Mutating a minibinder against a Saprospiraceae macro domain protein

The target is a macro domain-containing protein from a Saprospiraceae bacterium.

Target sequence: MYQIEKVQGDITRVHTDCIVNAANTWLHGGGGVDGAIHRAAGPELSAECAEYVQENGLLPTGNVMHTTGGDLPVKGVIHTVGPIYREHSPEEADRLLLSCYRNAMAMAESMHYRSIAFPNISTGIYGFPRERAAQLVCRGLKLWQSENWNFVSRVLLVCFDGENLAFYQKYCS

Starting 64-residue minibinder: DIVEFFKLFVKIAKEKGFSKKDFGDDIYDIFDLFEEALVIIDDPEERKELYEVILEFIDWLDNN

Computed backbone of the complex, before any changes:
Amino acid sequence: MYQIEKVQGDITRVHTDCIVNAANTWLHGGGGVDGAIHRAAGPELSAECAEYVQENGLLPTGNVMHTTGGDLPVKGVIHTVGPIYREHSPEEADRLLLSCYRNAMAMAESMHYRSIAFPNISTGIYGFPRERAAQLVCRGLKLWQSENWNFVSRVLLVCFDGENLAFYQKYCS
Amino acid sequence: DIVEFFKLFVKIAKEKGFSKKDFGDDIYDIFDLFEEALVIIDDPEERKELYEVILEFIDWLDNN
Repeated sequence: MYQIEKVQGDITRVHTDCIVNAANTWLHGGGGVDGAIHRAAGPELSAECAEYVQENGLLPTGNVMHTTGGDLPVKGVIHTVGPIYREHSPEEADRLLLSCYRNAMAMAESMHYRSIAFPNISTGIYGFPRERAAQLVCRGLKLWQSENWNFVSRVLLVCFDGENLAFYQKYCS
Repeated sequence: DIVEFFKLFVKIAKEKGFSKKDFGDDIYDIFDLFEEALVIIDDPEERKELYEVILEFIDWLDNN
């Protein structure tokens, strides 16, 4: 059964087995966490992303793919595409956001990672309401704790700002 | 017009022969701007058109 921890910090500096990237469907990097990860990881991670798109097409919303960590202090990076909130019904956006977390957890387990760090997903320019996202993510992660996890034992929720952290403290206690 | 701005940007990048190496890390700021534009545009046809511009730019970068 994994433990859920919450911190404010820079996800590019955490030393979990893997981190999750809030990616776009093209896997080309961008602003926020995505840009920070690509800059810190260096060109090898970016090249793995480009190879994925060349071989598989765009990464669909809610799905995941895996790269090495490049120059990051982690064993791997799990890239996921969160919903652009207004492109979906609230119910579909909720489902897609949960899919990002569920699929990332499943991939980390399959890679035999013991720890995974998540940024906030879709709560920046993609417009997912911060409180709604925190409630949903906390509810999902708590629900899944009762499942049989052989490897993943530590989930770290890394918030860039204090507002998202406060919501996690409220709902993931 | 946001879409026409990005169309012109991509056209100029191609005409000047700007490659992935020329942009360096600035590429991440460019994609940040594309993503902001996708979120701002209300019209689904305009968003679809911007998606096509983004794919055209990606194709250019991957081949140059």

All structures and binding effects here are model predictions, so experiments might show something different.

1. Y51H changes a tyrosine in the binder's third helix that rests against target Trp26. Computed binding is essentially unaltered. Histidine keeps the contact, suggesting that a smaller ring serves equally well here. The starting design remains the best design so far.

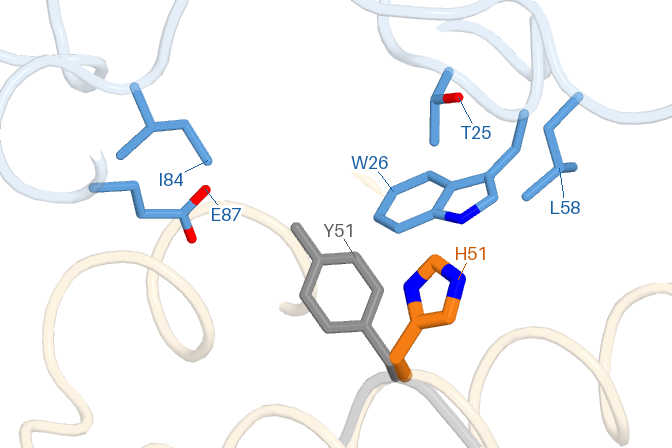
Y51H near target Trp26 and Leu58, with the old side chain gray, the new one orange and target residues blue. Each close-up shows one of several predicted models, with close polar atoms joined by dashes; the description keeps to bonds found in a majority of the models.

2. F31L replaces a phenylalanine in the second helix that touches target Trp26 and His28. In its presence, predicted binding appears greatly diminished. Leucine reaches His28 but not Trp26, and binder Tyr28 loses some contacts. Leaving the large tryptophan ring less covered may be the cost. The mutation is dropped.

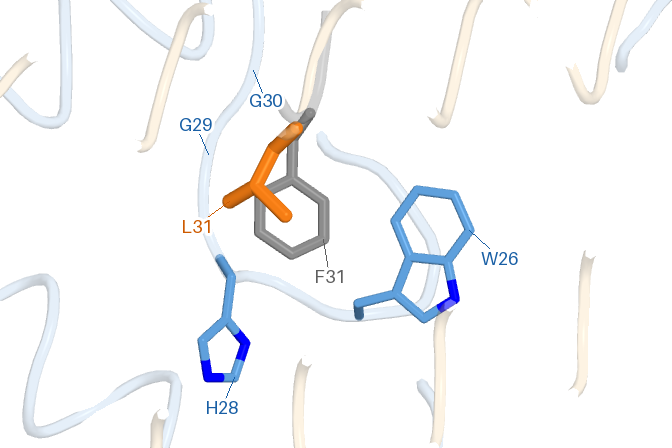
F31L with target Trp26, His28, Gly29 and Gly30.

3. I58M alters a third-helix isoleucine lying against target Trp26 and His28. It appears detrimental to predicted binding. Methionine keeps both partners and adds target Leu58, so the contacts do not explain the decline, though a flexible chain may cost more to hold in place. Isoleucine stays.

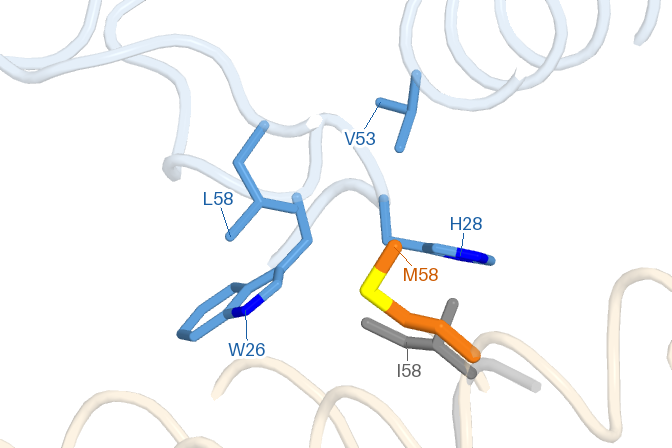
I58M with target Trp26, His28 and Leu58.

4. Y28Q+F31L changes two second-helix aromatics. Binder Tyr28 touches target His28, Gly29, Gly30, His38 and Arg39 and hydrogen-bonds to Ser46, while binder Phe31 meets target Trp26 and His28. Computed binding is much weaker, and the mutant cannot be placed reliably on the target. F31L is already damaging alone, so the share of Y28Q is unclear. Neither is kept.

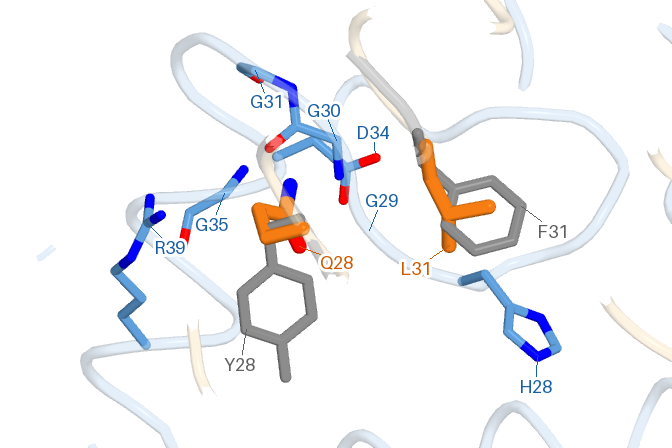
Y28Q+F31L overlaid on the earlier design's pose, near target His28, Gly29, Gly30 and Arg39.

5. E35L replaces a second-helix glutamate that touches target Asn24, hydrogen-bonds to Tyr126 and sits near the like-charged Asp34. With this mutation, predicted binding appears sharply diminished, and no dependable binding arrangement emerges. Leucine cannot accept a hydrogen bond, a loss that probably outweighs any relief from repulsion. Glutamate stays.

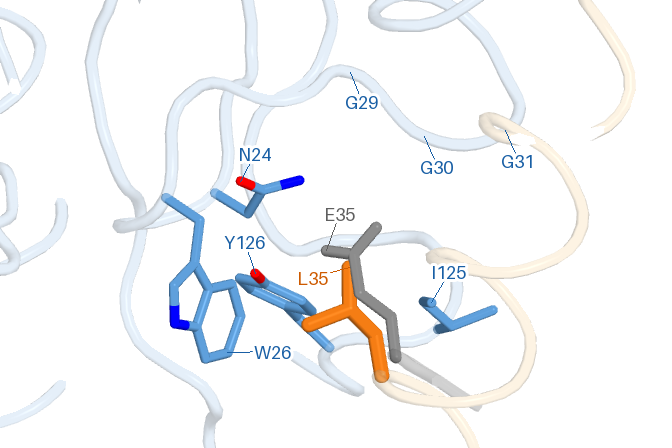
E35L with target Asn24, Trp26, Ile125 and Tyr126.

6. D29E+L55I alters a second-helix aspartate that forms a salt bridge with target Arg39 and a third-helix leucine that meets target Leu58. The pair appears detrimental to predicted binding. Binder Glu29 only grazes Arg39, and binder Ile55 only brushes Trp26 and Leu58. Both mutations preserve chemistry but change shape, and either could be responsible. Both are discarded.

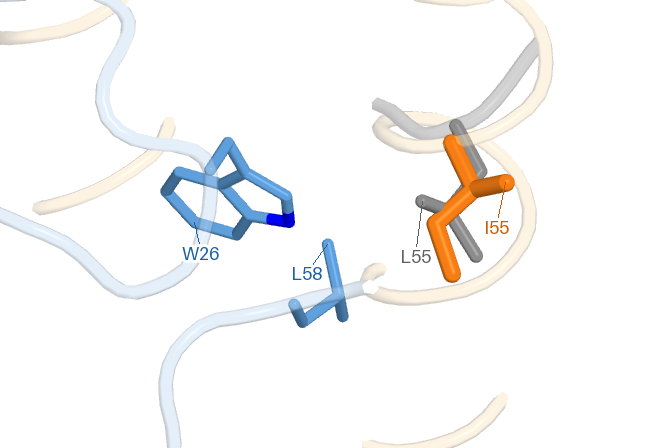
L55I with target Trp26 and Leu58.

7. L38Y puts an aromatic ring in place of a second-helix leucine that touches target Trp26. Computed binding is much tighter. Tyrosine spans Trp26 and Ile84, plausibly filling hydrophobic space that leucine leaves open. Elsewhere, binder Asp25 gains a backbone hydrogen bond with target Arg39, and binder Glu35 reaches target Ile125. This mutant becomes the best design so far.

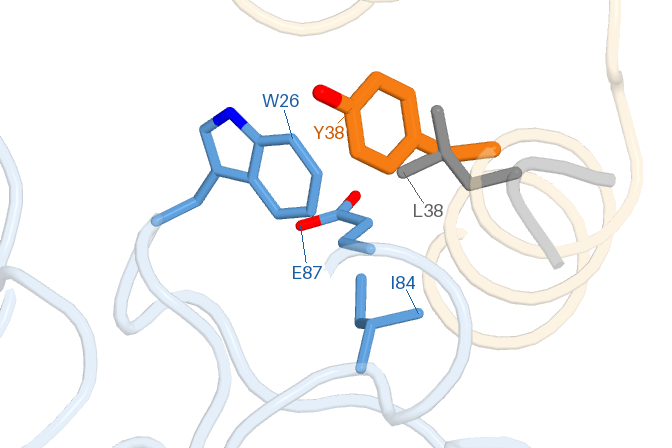
L38Y with target Trp26, Ile84 and Glu87.

8. F31H is made with binder Tyr38 in place, where binder Phe31 touches only target His28. In its presence, predicted binding appears unaffected. Histidine keeps that contact, and binder Asp32 gains a hydrogen bond to the backbone of target Gly31. Position 31 may be more forgiving now that it no longer covers Trp26. The mutation is not adopted.

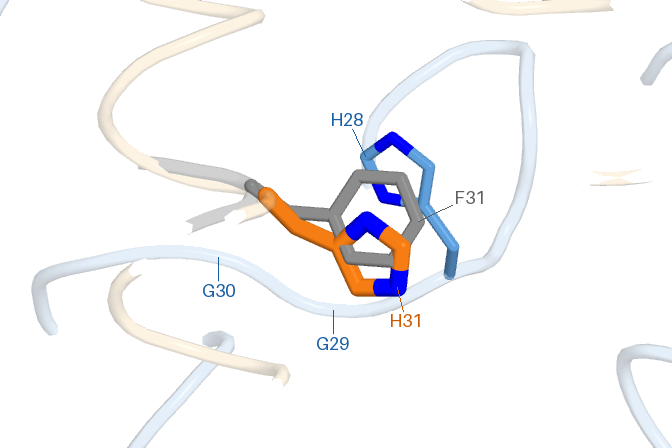
F31H with target His28, Gly29 and Gly30.

9. F31V puts a small branched side chain at the same site beside target His28. It appears inconsequential for predicted binding. Valine touches target His28 and Gly30, while small gains and losses elsewhere seem to cancel. A ring is evidently dispensable here in this background, although phenylalanine is retained.

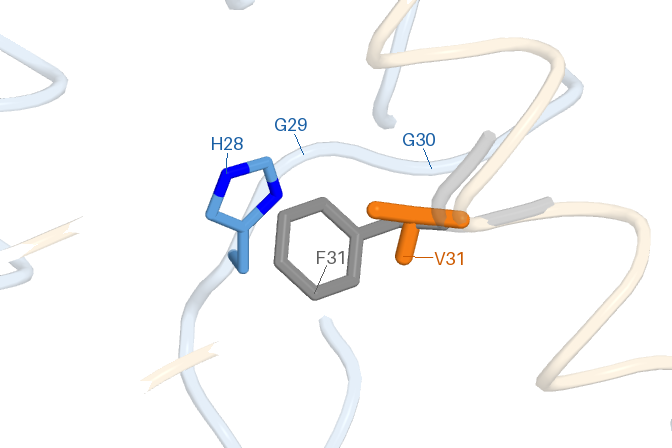
F31V with target His28, Gly29 and Gly30.

10. Y28F+I54V trims two binder residues. Tyr28 lies against target Gly29, His38 and Arg39 and hydrogen-bonds to Ser46, while Ile54, in the third helix, touches target Trp26. Computed binding is tighter. Both replacements keep their packing partners, and only the bond to Ser46 disappears. The contacts do not explain the gain, and neither mutation can be credited alone. Both enter the best design so far.

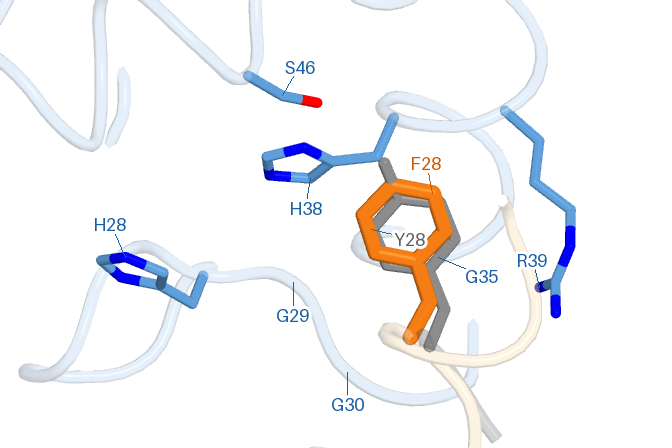
Y28F with target Gly29, His38, Arg39 and Ser46.

11. K20A+D29Y replaces a loop lysine that skims target Ala50 and the aspartate paired with target Arg39. With these mutations, predicted binding appears greatly diminished. Neither new residue holds a lasting contact, and binder Asp25 loses its backbone hydrogen bond with Arg39. The missing salt bridge is the likelier cause, as in mutant 6, but neither mutant isolates it. The pair is dropped.

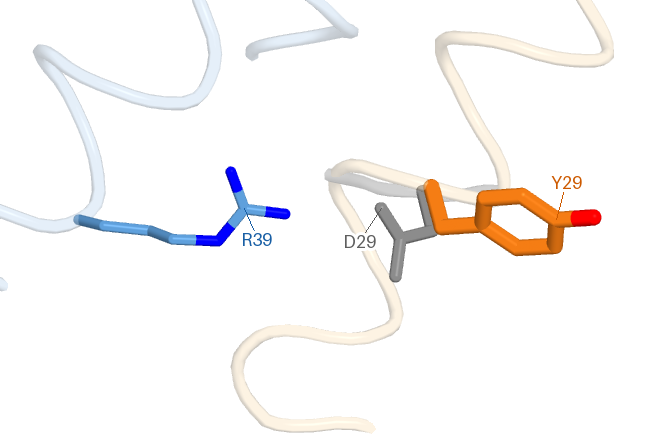
D29Y with target Arg39.

12. V39S changes a second-helix valine that nestles against target Ile84, Ile125 and Tyr126 and makes a backbone hydrogen bond with Arg86. It appears highly detrimental to predicted binding, leaving the binder's position on the target uncertain. Serine could still make the backbone bond, so the probable fault is a small polar group facing a hydrophobic patch. Valine stays.

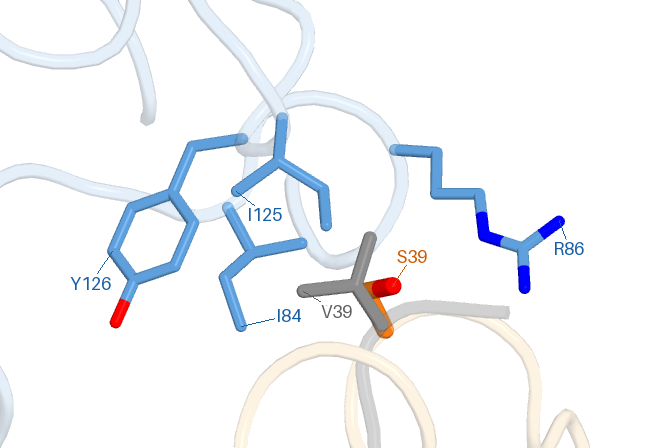
V39S with target Ile84, Arg86, Ile125 and Tyr126.

13. F28Y+V54T adds hydroxyl groups at binder Phe28, which touches target Gly29, His38 and Arg39, and binder Val54, which touches target Trp26. Computed binding is weaker. Tyrosine regains the hydrogen bond to Ser46 and threonine still meets Trp26, but binder Leu55 loses target Leu58. Burying either hydroxyl may cost more than it returns, which would also fit mutant 10. Neither is kept.

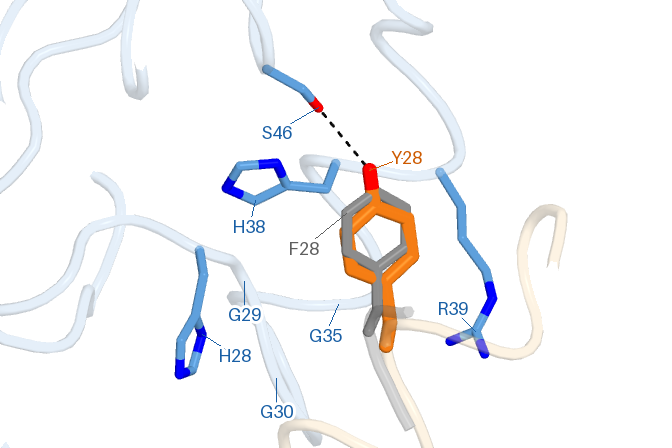
F28Y with target Gly29, His38, Arg39 and Ser46.

14. D62S shortens an aspartate late in the third helix that hydrogen-bonds to target His28 and has a backbone hydrogen bond with target Gln54. In its presence, predicted binding appears unaffected. Serine loses both bonds and only brushes Gln54. They probably contribute little, perhaps because water can replace them. Aspartate is retained.

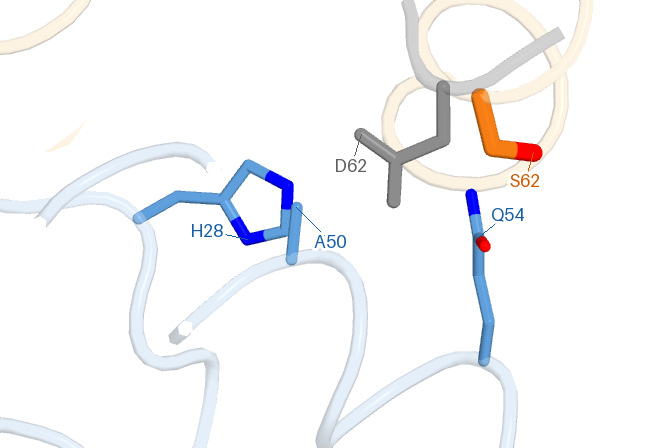
D62S with target His28, Ala50 and Gln54.

15. Y51H returns, now alongside binder Phe28, Tyr38 and Val54, where binder Tyr51 touches target Trp26 and Leu58. It appears beneficial to predicted binding. Histidine both rests against Trp26 and hydrogen-bonds to it, and binder Phe34 also reaches that ring. The bond is absent in mutant 1, so the intervening mutations may have created the geometry it needs. Y51H joins the best design so far.

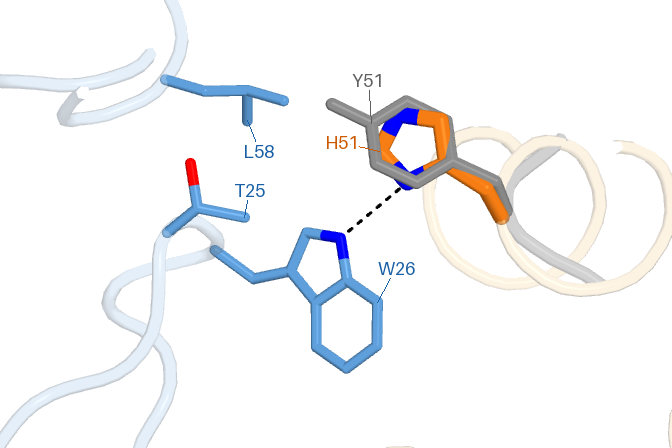
Y51H with target Thr25, Trp26 and Leu58.

16. R47F replaces a third-helix arginine that forms a salt bridge with target Glu87 while lying near the like-charged Arg86. Computed binding is much weaker. Phenylalanine scarcely reaches Glu87, and binder His51 loses both its packing and its hydrogen bond with target Trp26. The salt bridge seems to outweigh the repulsion and may help align the helix. Arginine stays.

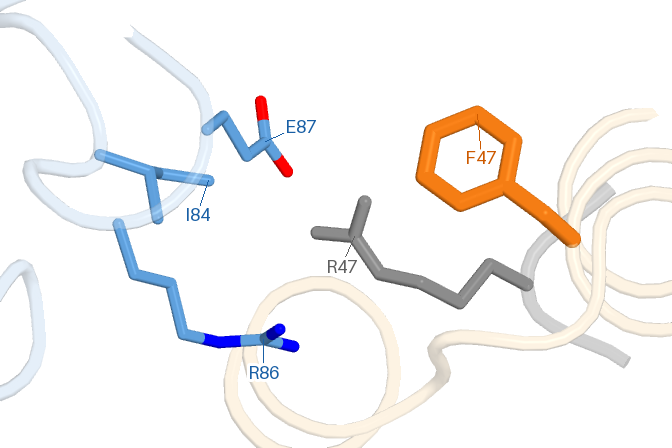
R47F with target Ile84, Arg86 and Glu87.

17. D62E lengthens the binder aspartate that hydrogen-bonds to target His28. With this mutation, predicted binding appears unaffected. Glutamate preserves the bond, and together with D62S this suggests a tolerant position. The mutation is not adopted.

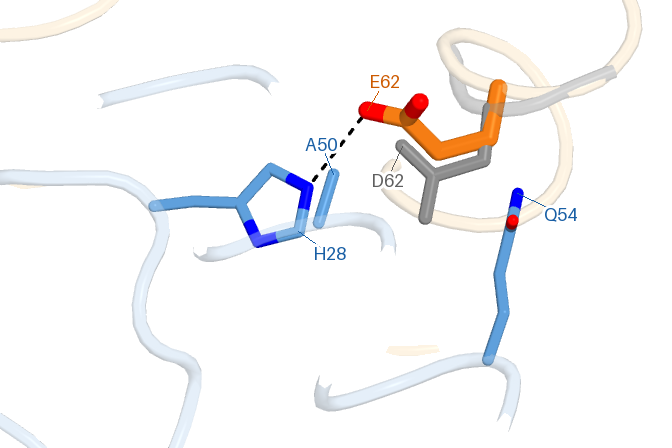
D62E with target His28, Ala50 and Gln54.

The best design overall is mutant 15, which carries Y28F+L38Y+Y51H+I54V. It is predicted to bind far better than the starting design, with a confidently modelled interface.

Final sequence: DIVEFFKLFVKIAKEKGFSKKDFGDDIFDIFDLFEEAYVIIDDPEERKELHEVVLEFIDWLDNN

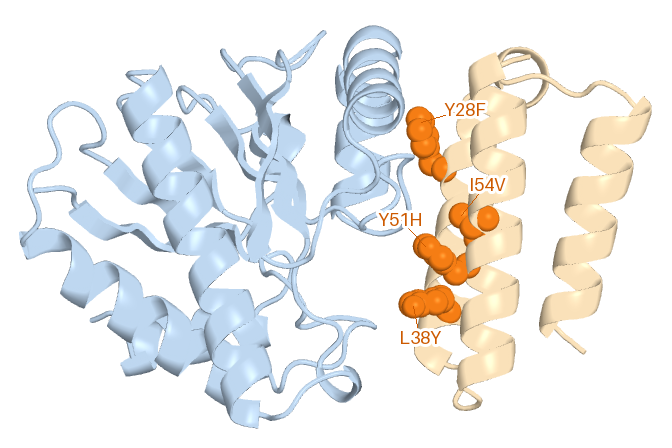
The final complex, with the target pale blue, the binder pale orange and side chains that differ from the start shown as orange spheres.

The predictions favor a binder that surrounds target Trp26 and covers the hydrophobic patch nearby. On the binder, this means tyrosine at 38 to span target Trp26 and Ile84, histidine at 51 where it can hydrogen-bond to Trp26, isoleucine rather than methionine at 58, and a nonpolar residue such as valine at 39, against target Ile84, Ile125 and Tyr126. Phenylalanine at 28 and valine at 54 are favored as a pair.

The predictions also favor keeping polar partners matched: binder Glu35 with target Asn24 and Tyr126, binder Arg47 with target Glu87 and, less certainly, binder Asp29 with target Arg39. Binder position 62 accepts serine or glutamate, and position 31 accepts histidine or valine once Tyr38 is present. The changes to avoid are those that uncover Trp26, put a small polar residue at 39, or exchange Glu35 or Arg47 for a hydrophobic side chain, even when a like charge sits nearby.